User: The target is a DUF2507 domain-containing protein from Jeotgalibaca: MSTNDREKLINSEHFPVIMIRDFLLNNILGQETDDILYWSGKQLARQFPLIHVNDLQESFRYCGFGTLSLHKEERHRDIYYLTGSVIETRLLKPDASFHLEAGFLAEQIDLTKGKPCEVQVKHPEQAITDTVQLIVNYE

The starting binder is a nanobody: EVKLVESGGGLVQPGGSLRLSCAASGSISDLIVVGWYRQTPGKQRDLVADIRITGRINYGDSVKGRFTISRDNTKNTVYLQMNSLKPEDTAVYYCYGKDFLGIEYWGQGTQVTVSS

The predicted pose of the binder on its target:
Amino acid sequence: MSTNDREKLINSEHFPVIMIRDFLLNNILGQETDDILYWSGKQLARQFPLIHVNDLQESFRYCGFGTLSLHKEERHRDIYYLTGSVIETRLLKPDASFHLEAGFLAEQIDLTKGKPCEVQVKHPEQAITDTVQLIVNYE
Amino acid sequence: EVKLVESGGGLVQPGGSLRLSCAASGSISDLIVVGWYRQTPGKQRDLVADIRITGRINYGDSVKGRFTISRDNTKNTVYLQMNSLKPEDTAVYYCYGKDFLGIEYWGQGTQVTVSS
Repeated sequence: MSTNDREKLINSEHFPVIMIRDFLLNNILGQETDDILYWSGKQLARQFPLIHVNDLQESFRYCGFGTLSLHKEERHRDIYYLTGSVIETRLLKPDASFHLEAGFLAEQIDLTKGKPCEVQVKHPEQAITDTVQLIVNYE
Repeated sequence: EVKLVESGGGLVQPGGSLRLSCAASGSISDLIVVGWYRQTPGKQRDLVADIRITGRINYGDSVKGRFTISRDNTKNTVYLQMNSLKPEDTAVYYCYGKDFLGIEYWGQGTQVTVSS
């Protein structure tokens, strides 16, 4: 991470959450960070279950996860975009994990729609540098 | 507490196929890793395949393209489809799991023998 990126992180209004999410937890959890955060996201969803799938977008904003929007519905999967200033800032750290959000999404969809699923995290490609994809697979 | 029980081992000719099953007595959704290791006498257990709770799959180099791991969370079961079996695949195959606390669980093992 460059010196400029470090300064942007420290000066961000999001730094308190980034310090915990992307520095402290990554240090503590190590190589299994993604797996443990995915499991933890499902547990978090079970503690705060949504009544309706339409509450997903508000819950992501309320939890500080960013802005969730449905990009595309397909027969066997749905593609969500995760965006916002918190996402743009967290993406300055290449190893930031969004698996807490993915596990939370997977479990909330199962609880609200009764459809077991798993969520894949896809980091930005060259053309899109401020969006994380959360791909819900229903099979 | 999670108990892992393997089945499906046996004797098979080279080029043949076997499918191993591993039934879990507890919830497999509480395991962050599930998979298979194998061991020949006098050697360390080697990774055959694992599947992470995130869906990421890893294969040992010697089995890539021949073996396929899968899981069925509704049946609390992990599967290993073994195709194009070779004599060097002869081993005891162990079902493996790890929970979020890092506690590891091992099955009793099932013998796979590939003999011409």

How does it sit?

Reply: The structures and binding changes described here all come from computation, and none is confirmed by measurement. Numbering is sequential along each chain, without an antibody scheme.

The nanobody rests against a largely helical patch. Its CDR1 residue Ile32 touches target Glu32, Asp35 and Trp39. In CDR2, Arg52 forms a salt bridge with target Asp35, while Ile53 and Thr54 lie against target Tyr38. In CDR3, Lys98 pairs with target Glu32, and Phe100 meets target Trp39.

User: Binder Ile53 touches target Asp35, Tyr38 and Trp39. What does p.Ile53Met do?

Reply: Predicted affinity falls sharply. Methionine keeps those neighbours and adds a backbone hydrogen bond to Asp35, but its flexible chain may fit less snugly than branched isoleucine.

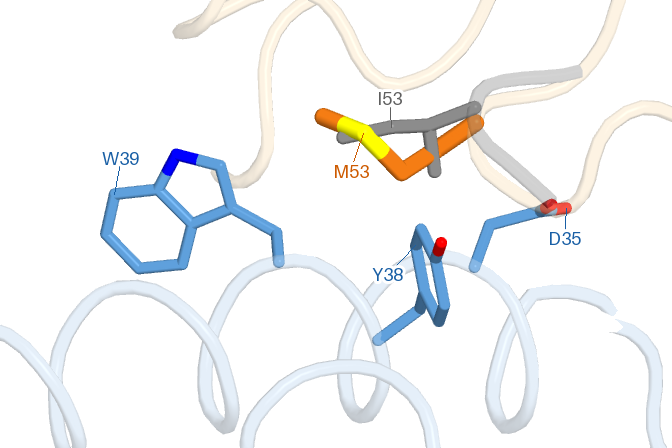
Replacement p.Ile53Met, with the old side chain gray, the new one orange, and target Asp35, Tyr38 and Trp39 blue. Throughout, dashed lines are the polar contacts of just the one model drawn; some don't hold up in repeat predictions, and the text doesn't count them.

User: What about p.Phe100Asn, where phenylalanine leans on target Trp39?

Reply: This design is predicted to bind better and becomes the current lead. Asparagine still touches Trp39, so a smaller, polar group apparently suffices, though the contacts don't explain the gain.

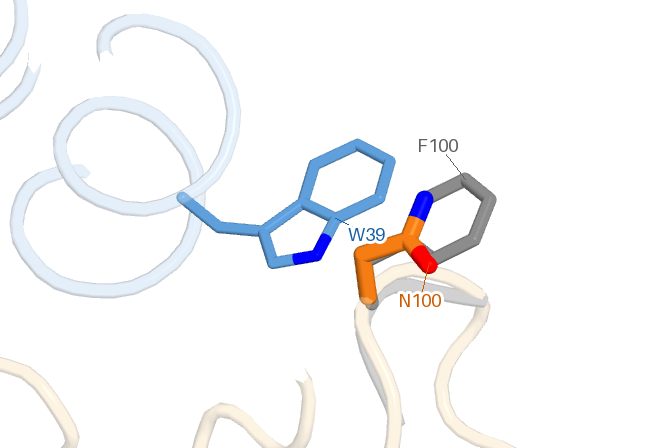
Replacement p.Phe100Asn beside target Trp39.

User: Binder Thr54 touches target Asp34, Asp35, Tyr38 and His99, hydrogen-bonding to Asp35. And p.Thr54Val?

Reply: Predicted affinity is about unchanged, so threonine stays. Similarly shaped valine keeps the neighbours without the hydrogen bond, suggesting that shape matters more than the hydroxyl.

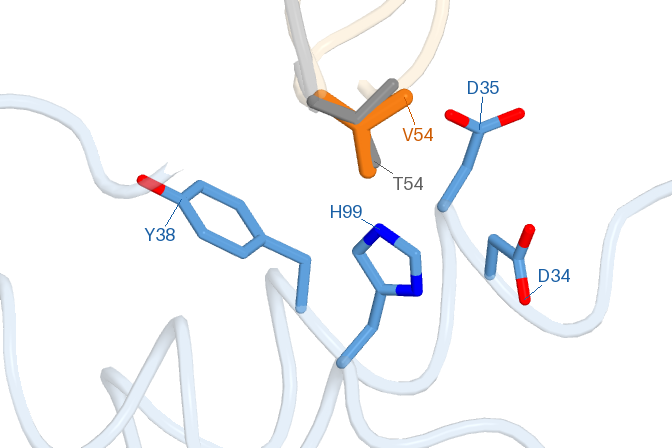
Replacement p.Thr54Val among target Asp34, Asp35, Tyr38 and His99.

User: And p.Thr54His, among those same neighbours?

Reply: The predicted effect is strongly negative. Histidine keeps threonine's contacts and binder Arg71 gains a salt bridge to target Glu118, but binder Ile32 loses target Trp39. The bulky ring may shift the interface.

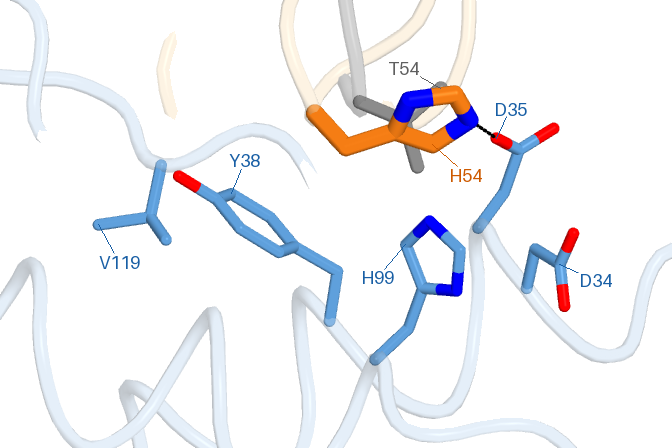
Replacement p.Thr54His with target Asp34, Asp35, Tyr38, His99 and Val119.

User: What if p.Ile53Ala shortens the side chain against target Tyr38 and Trp39?

Reply: It is predicted to impair binding greatly. Alanine reaches only target Asp35, and losing hydrophobic contact with both rings is the likely cost.

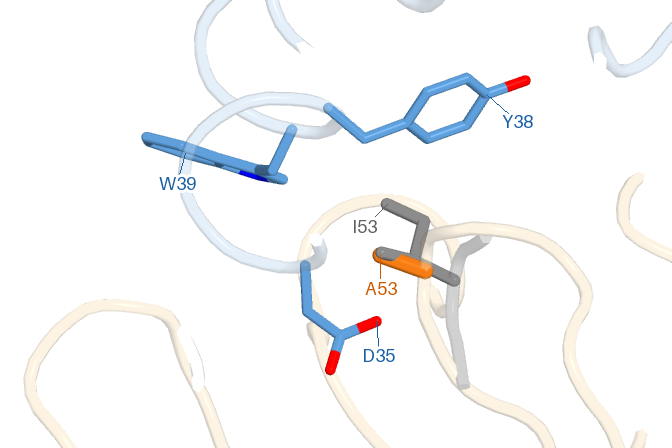
Replacement p.Ile53Ala with target Asp35, Tyr38 and Trp39.

User: How do p.Gly55Ser, p.Asp99Thr and p.Gly102Arg fare together? None of the old residues steadily contacts the target.

Reply: Predicted affinity rises, and all three join the current lead. Arg102 forms a salt bridge with target Glu32 and hydrogen-bonds to the backbone of target Ile28 and Leu29. Ser55 grazes target Glu118, Thr99 makes no steady contact, and binder Thr54 loses target Asp35. Arginine plausibly suits this acidic patch, but this design cannot separate the contributions.

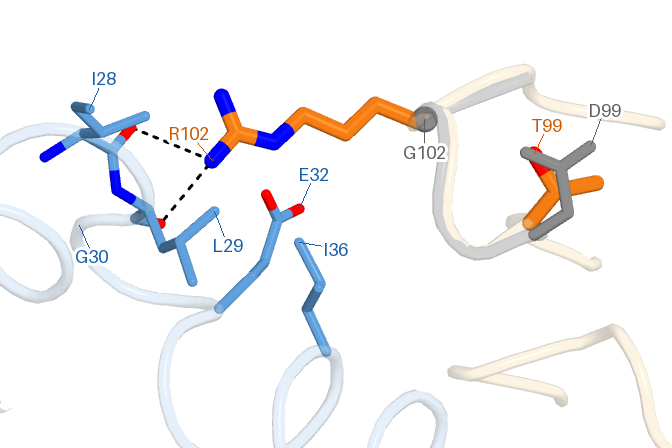
Replacements p.Gly102Arg and p.Asp99Thr with target Ile28, Leu29, Gly30, Glu32 and Ile36.

User: What does p.Ile53Glu do where isoleucine meets target Asp35, Tyr38 and Trp39?

Reply: The design is predicted to bind worse. The pose changes, with glutamate contacting target His99, Gln120 and Val121. A negative charge probably sits poorly between aromatic rings and an aspartate.

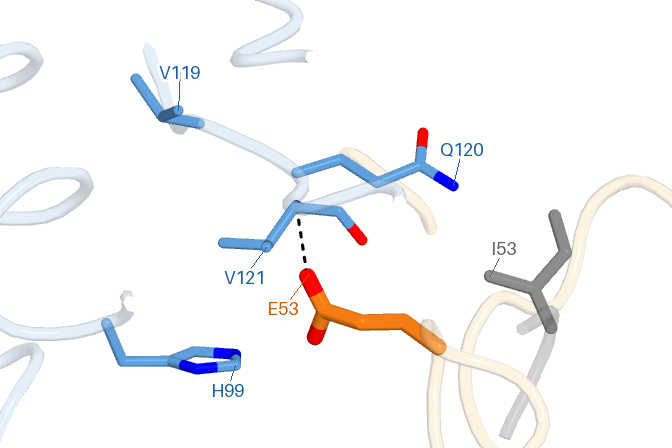
Replacement p.Ile53Glu near target His99, Val119, Gln120 and Val121, with the old binder laid onto the new pose.

User: Binder Asp30 only brushes target Trp39. What about p.Asp30Glu?

Reply: The predicted effect is neutral, so aspartate stays. The longer glutamate hydrogen-bonds to Trp39 and forms a salt bridge with target Arg46. The cost of shedding water may offset these gains.

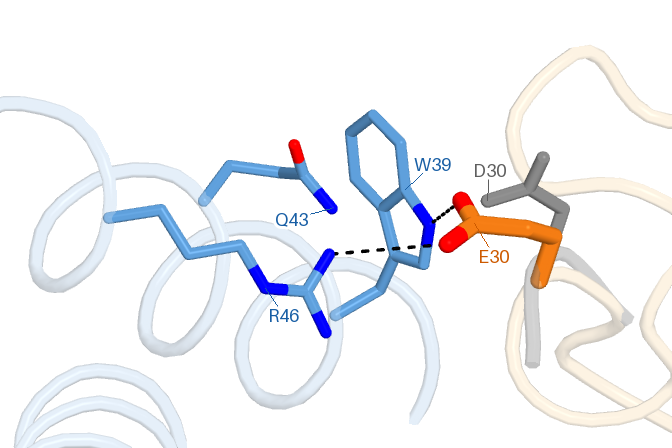
Replacement p.Asp30Glu with target Trp39, Gln43 and Arg46.

User: And p.Ile53Tyr, replacing the isoleucine against the target's two rings?

Reply: Predicted affinity falls. Tyrosine keeps isoleucine's neighbours and reaches target Lys42, and both it and binder Thr54 gain hydrogen bonds to target Asp35. However, binder Ile32 loses target Trp39, perhaps through crowding.

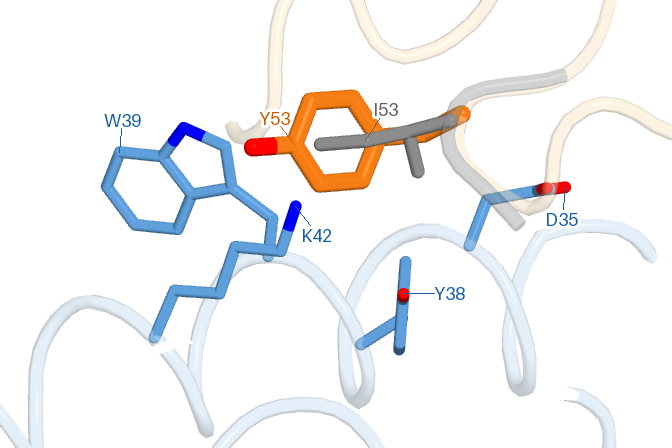
Replacement p.Ile53Tyr with target Asp35, Tyr38, Trp39 and Lys42.

User: What about p.Ile53Asp at that same aromatic patch?

Reply: Its predicted effect is negative. In a different pose, aspartate hydrogen-bonds to target His99, touches target Val121 and His123, and lies near the like charge of target Asp34. The original patch seems to disfavor acids.

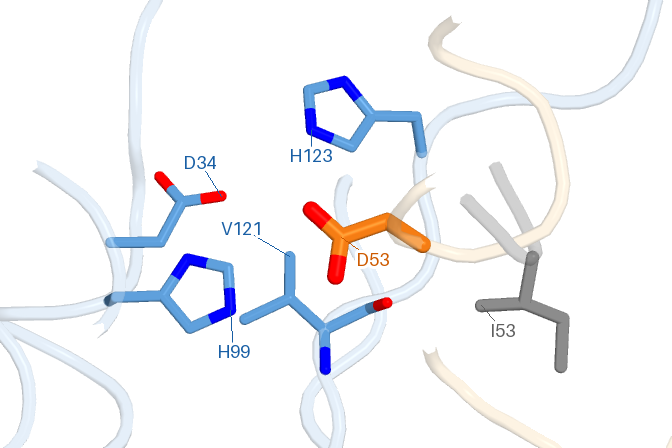
Replacement p.Ile53Asp near target Asp34, His99, Val121 and His123, with the old binder laid onto the new pose.

User: Binder Ser29 has no steady contact, Thr54 touches target Asp34, Tyr38 and His99, and Arg102 holds target Ile28, Leu29 and Glu32. What happens with p.Ser29Trp, p.Thr54Lys and p.Arg102Ser?

Reply: The design is predicted to bind far worse, and its placement is uncertain. Crowding at position 54 and losing arginine's contacts could both contribute, but no replacement can be singled out.

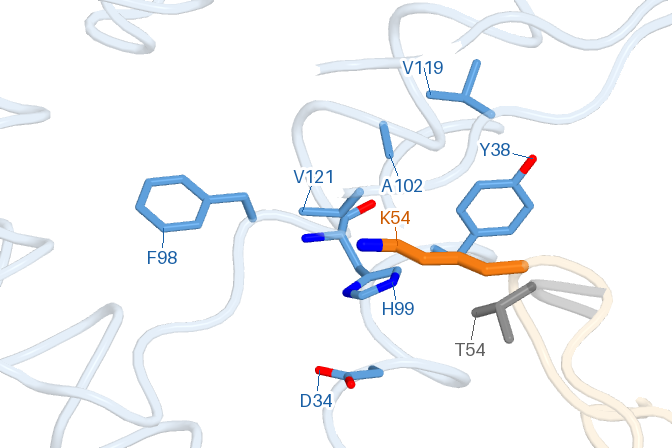
Replacement p.Thr54Lys laid onto the earlier pose, near target residues including Asp34, Tyr38 and His99.

User: Binder Val33 lightly contacts target Asp35. How does p.Val33Pro fare?

Reply: Predicted affinity falls steeply, and no reliable pose emerges. Proline restricts the backbone and lacks an amide hydrogen, so it may distort the end of CDR1.

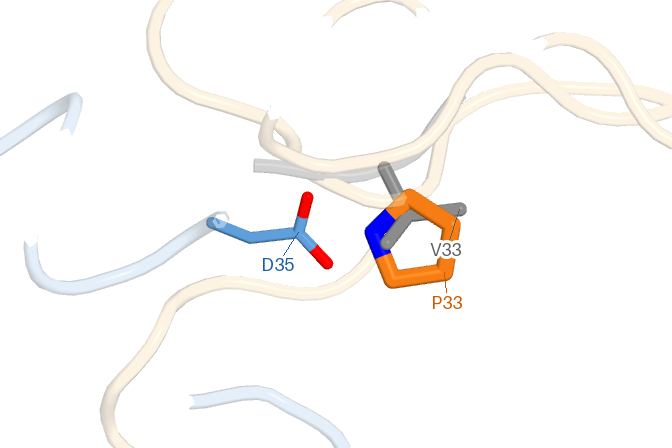
Replacement p.Val33Pro laid onto the earlier pose, beside target Asp35.

User: And p.Ser29Arg, at the CDR1 serine with no steady target contact?

Reply: It is predicted to improve binding and enters the current lead. Arg29 makes a backbone hydrogen bond to target Trp39, which may outweigh lying near positively charged target Arg46. Why arginine in particular helps is unclear.

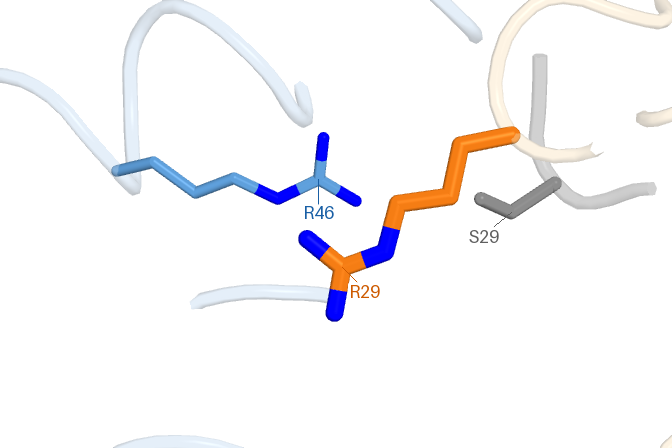
Replacement p.Ser29Arg near target Arg46.

User: What about p.Asp30Glu, p.Val33Asn and p.Thr54Arg together? The aspartate grazes target Trp39, the valine grazes target Asp35, and the threonine meets target Asp34, Tyr38 and His99.

Reply: The predicted effect is strongly negative, leaving no dependable pose. Since p.Asp30Glu alone is neutral in an earlier design, suspicion falls on polarity at 33, bulk at 54, or both.

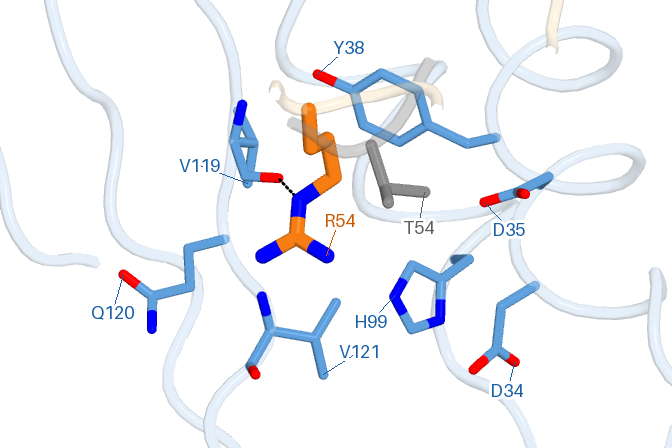
Replacement p.Thr54Arg with target residues including Asp34, Asp35, Tyr38 and His99.

User: Binder Ser55 just reaches target Glu118. What does p.Ser55Arg do?

Reply: It is predicted to impair binding. Arginine rests against Glu118 without a salt bridge, and binder Thr54 regains its hydrogen bond to target Asp35. Binder Arg29 trades its bond to target Trp39 for a salt bridge with target Glu107, possibly a poor exchange.

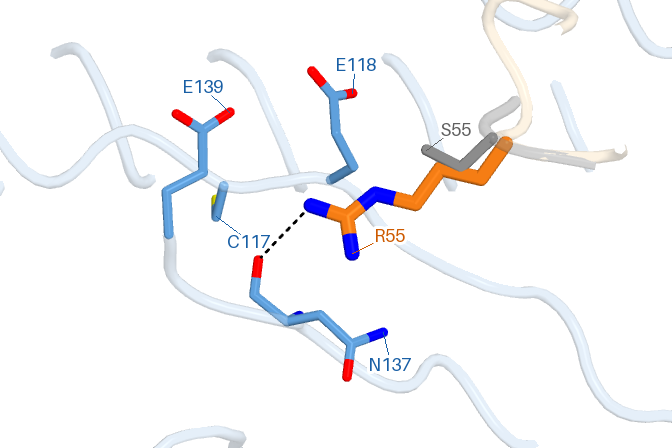
Replacement p.Ser55Arg with target Cys117, Glu118, Asn137 and Glu139.

User: And p.Ile103Val, at a CDR3 residue without lasting target contact?

Reply: Predicted affinity holds about level, and isoleucine stays. Valine makes no steady contact either, which probably explains the indifference.

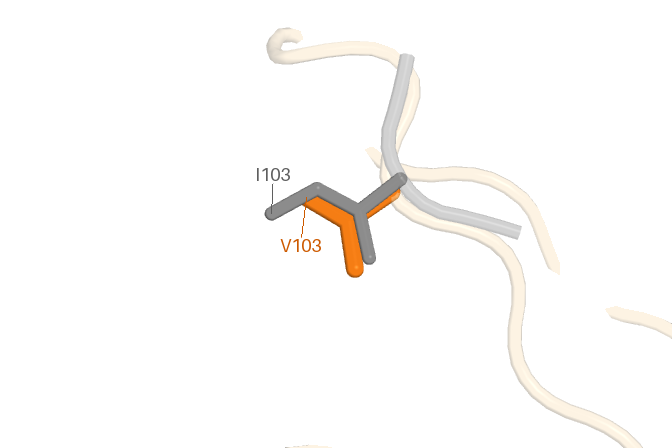
Replacement p.Ile103Val, with no target residue close enough to draw.

User: What about p.Ile32Val, p.Arg52Gly and p.Ile53Val? Both isoleucines touch target Asp35 and Trp39, and the arginine pairs with Asp35.

Reply: This design is predicted to bind much worse. Gly52 cannot form the salt bridge, Val53 misses target Trp39, and Val32 swaps target Glu32 for Ile36. New hydrogen bonds from binder positions 53 and 54 to Asp35 apparently cannot compensate, though each replacement's share is unknown.

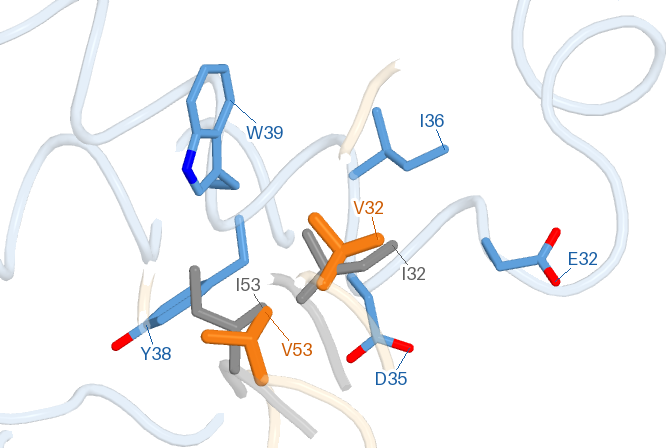
Replacements p.Ile32Val and p.Ile53Val with target Glu32, Asp35, Ile36, Tyr38 and Trp39.

User: Binder Arg102 pairs with target Glu32 and bonds to the backbone of target Leu29. What does p.Arg102Glu do?

Reply: Predicted affinity falls. Glutamate only skims target Glu32 and Ile36, although binder Arg52 now bridges to Glu32 and binder Thr54 regains target Asp35. This suggests that arginine's charge and hydrogen-bond donors matter here.

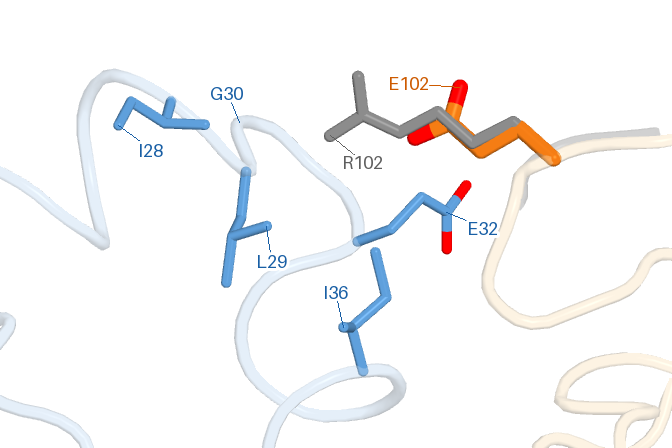
Replacement p.Arg102Glu with target Ile28, Leu29, Gly30, Glu32 and Ile36.

User: Which design is best overall?

Reply: The current lead, carrying p.Ser29Arg, p.Gly55Ser, p.Asp99Thr, p.Phe100Asn and p.Gly102Arg, is predicted to bind far better than the start, with a confidently modelled interface.

Its sequence is: EVKLVESGGGLVQPGGSLRLSCAASGSIRDLIVVGWYRQTPGKQRDLVADIRITSRINYGDSVKGRFTISRDNTKNTVYLQMNSLKPEDTAVYYCYGKTNLRIEYWGQGTQVTVSS

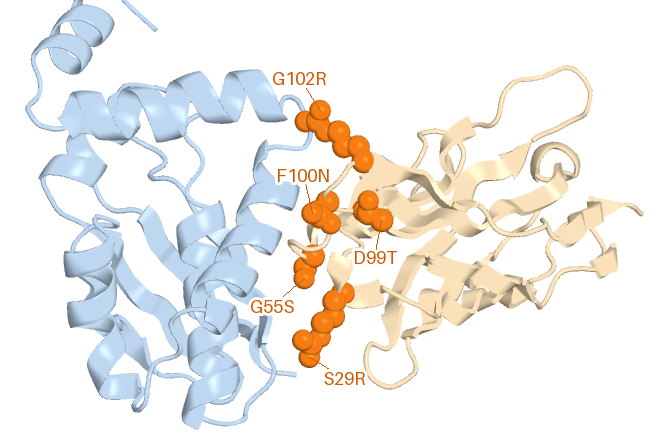
The whole final complex, with the target pale blue, the binder pale orange, and side chains that differ from the start as orange spheres.

User: What does this target want from a binder?

Reply: The predictions favor branched hydrophobic side chains against the target's aromatic patch: binder Ile53 on Tyr38 and Trp39, and binder Ile32 on Trp39. Position 54 suits something compact, such as threonine or valine. Around this core they favor positive charges, with binder Arg52 facing target Asp35, and binder Lys98 and Arg102 facing target Glu32. Near target Trp39, they prefer binder Asn100 to phenylalanine and Arg29 to serine.

In the binder, they disfavor tiny, flexible, aromatic or acidic replacements at 53, bulk at 54, proline at 33, arginine at 55 and glutamate at 102. Extra hydrogen bonds or salt bridges alone do not ensure higher predicted affinity, especially when contact with target Trp39 is lost.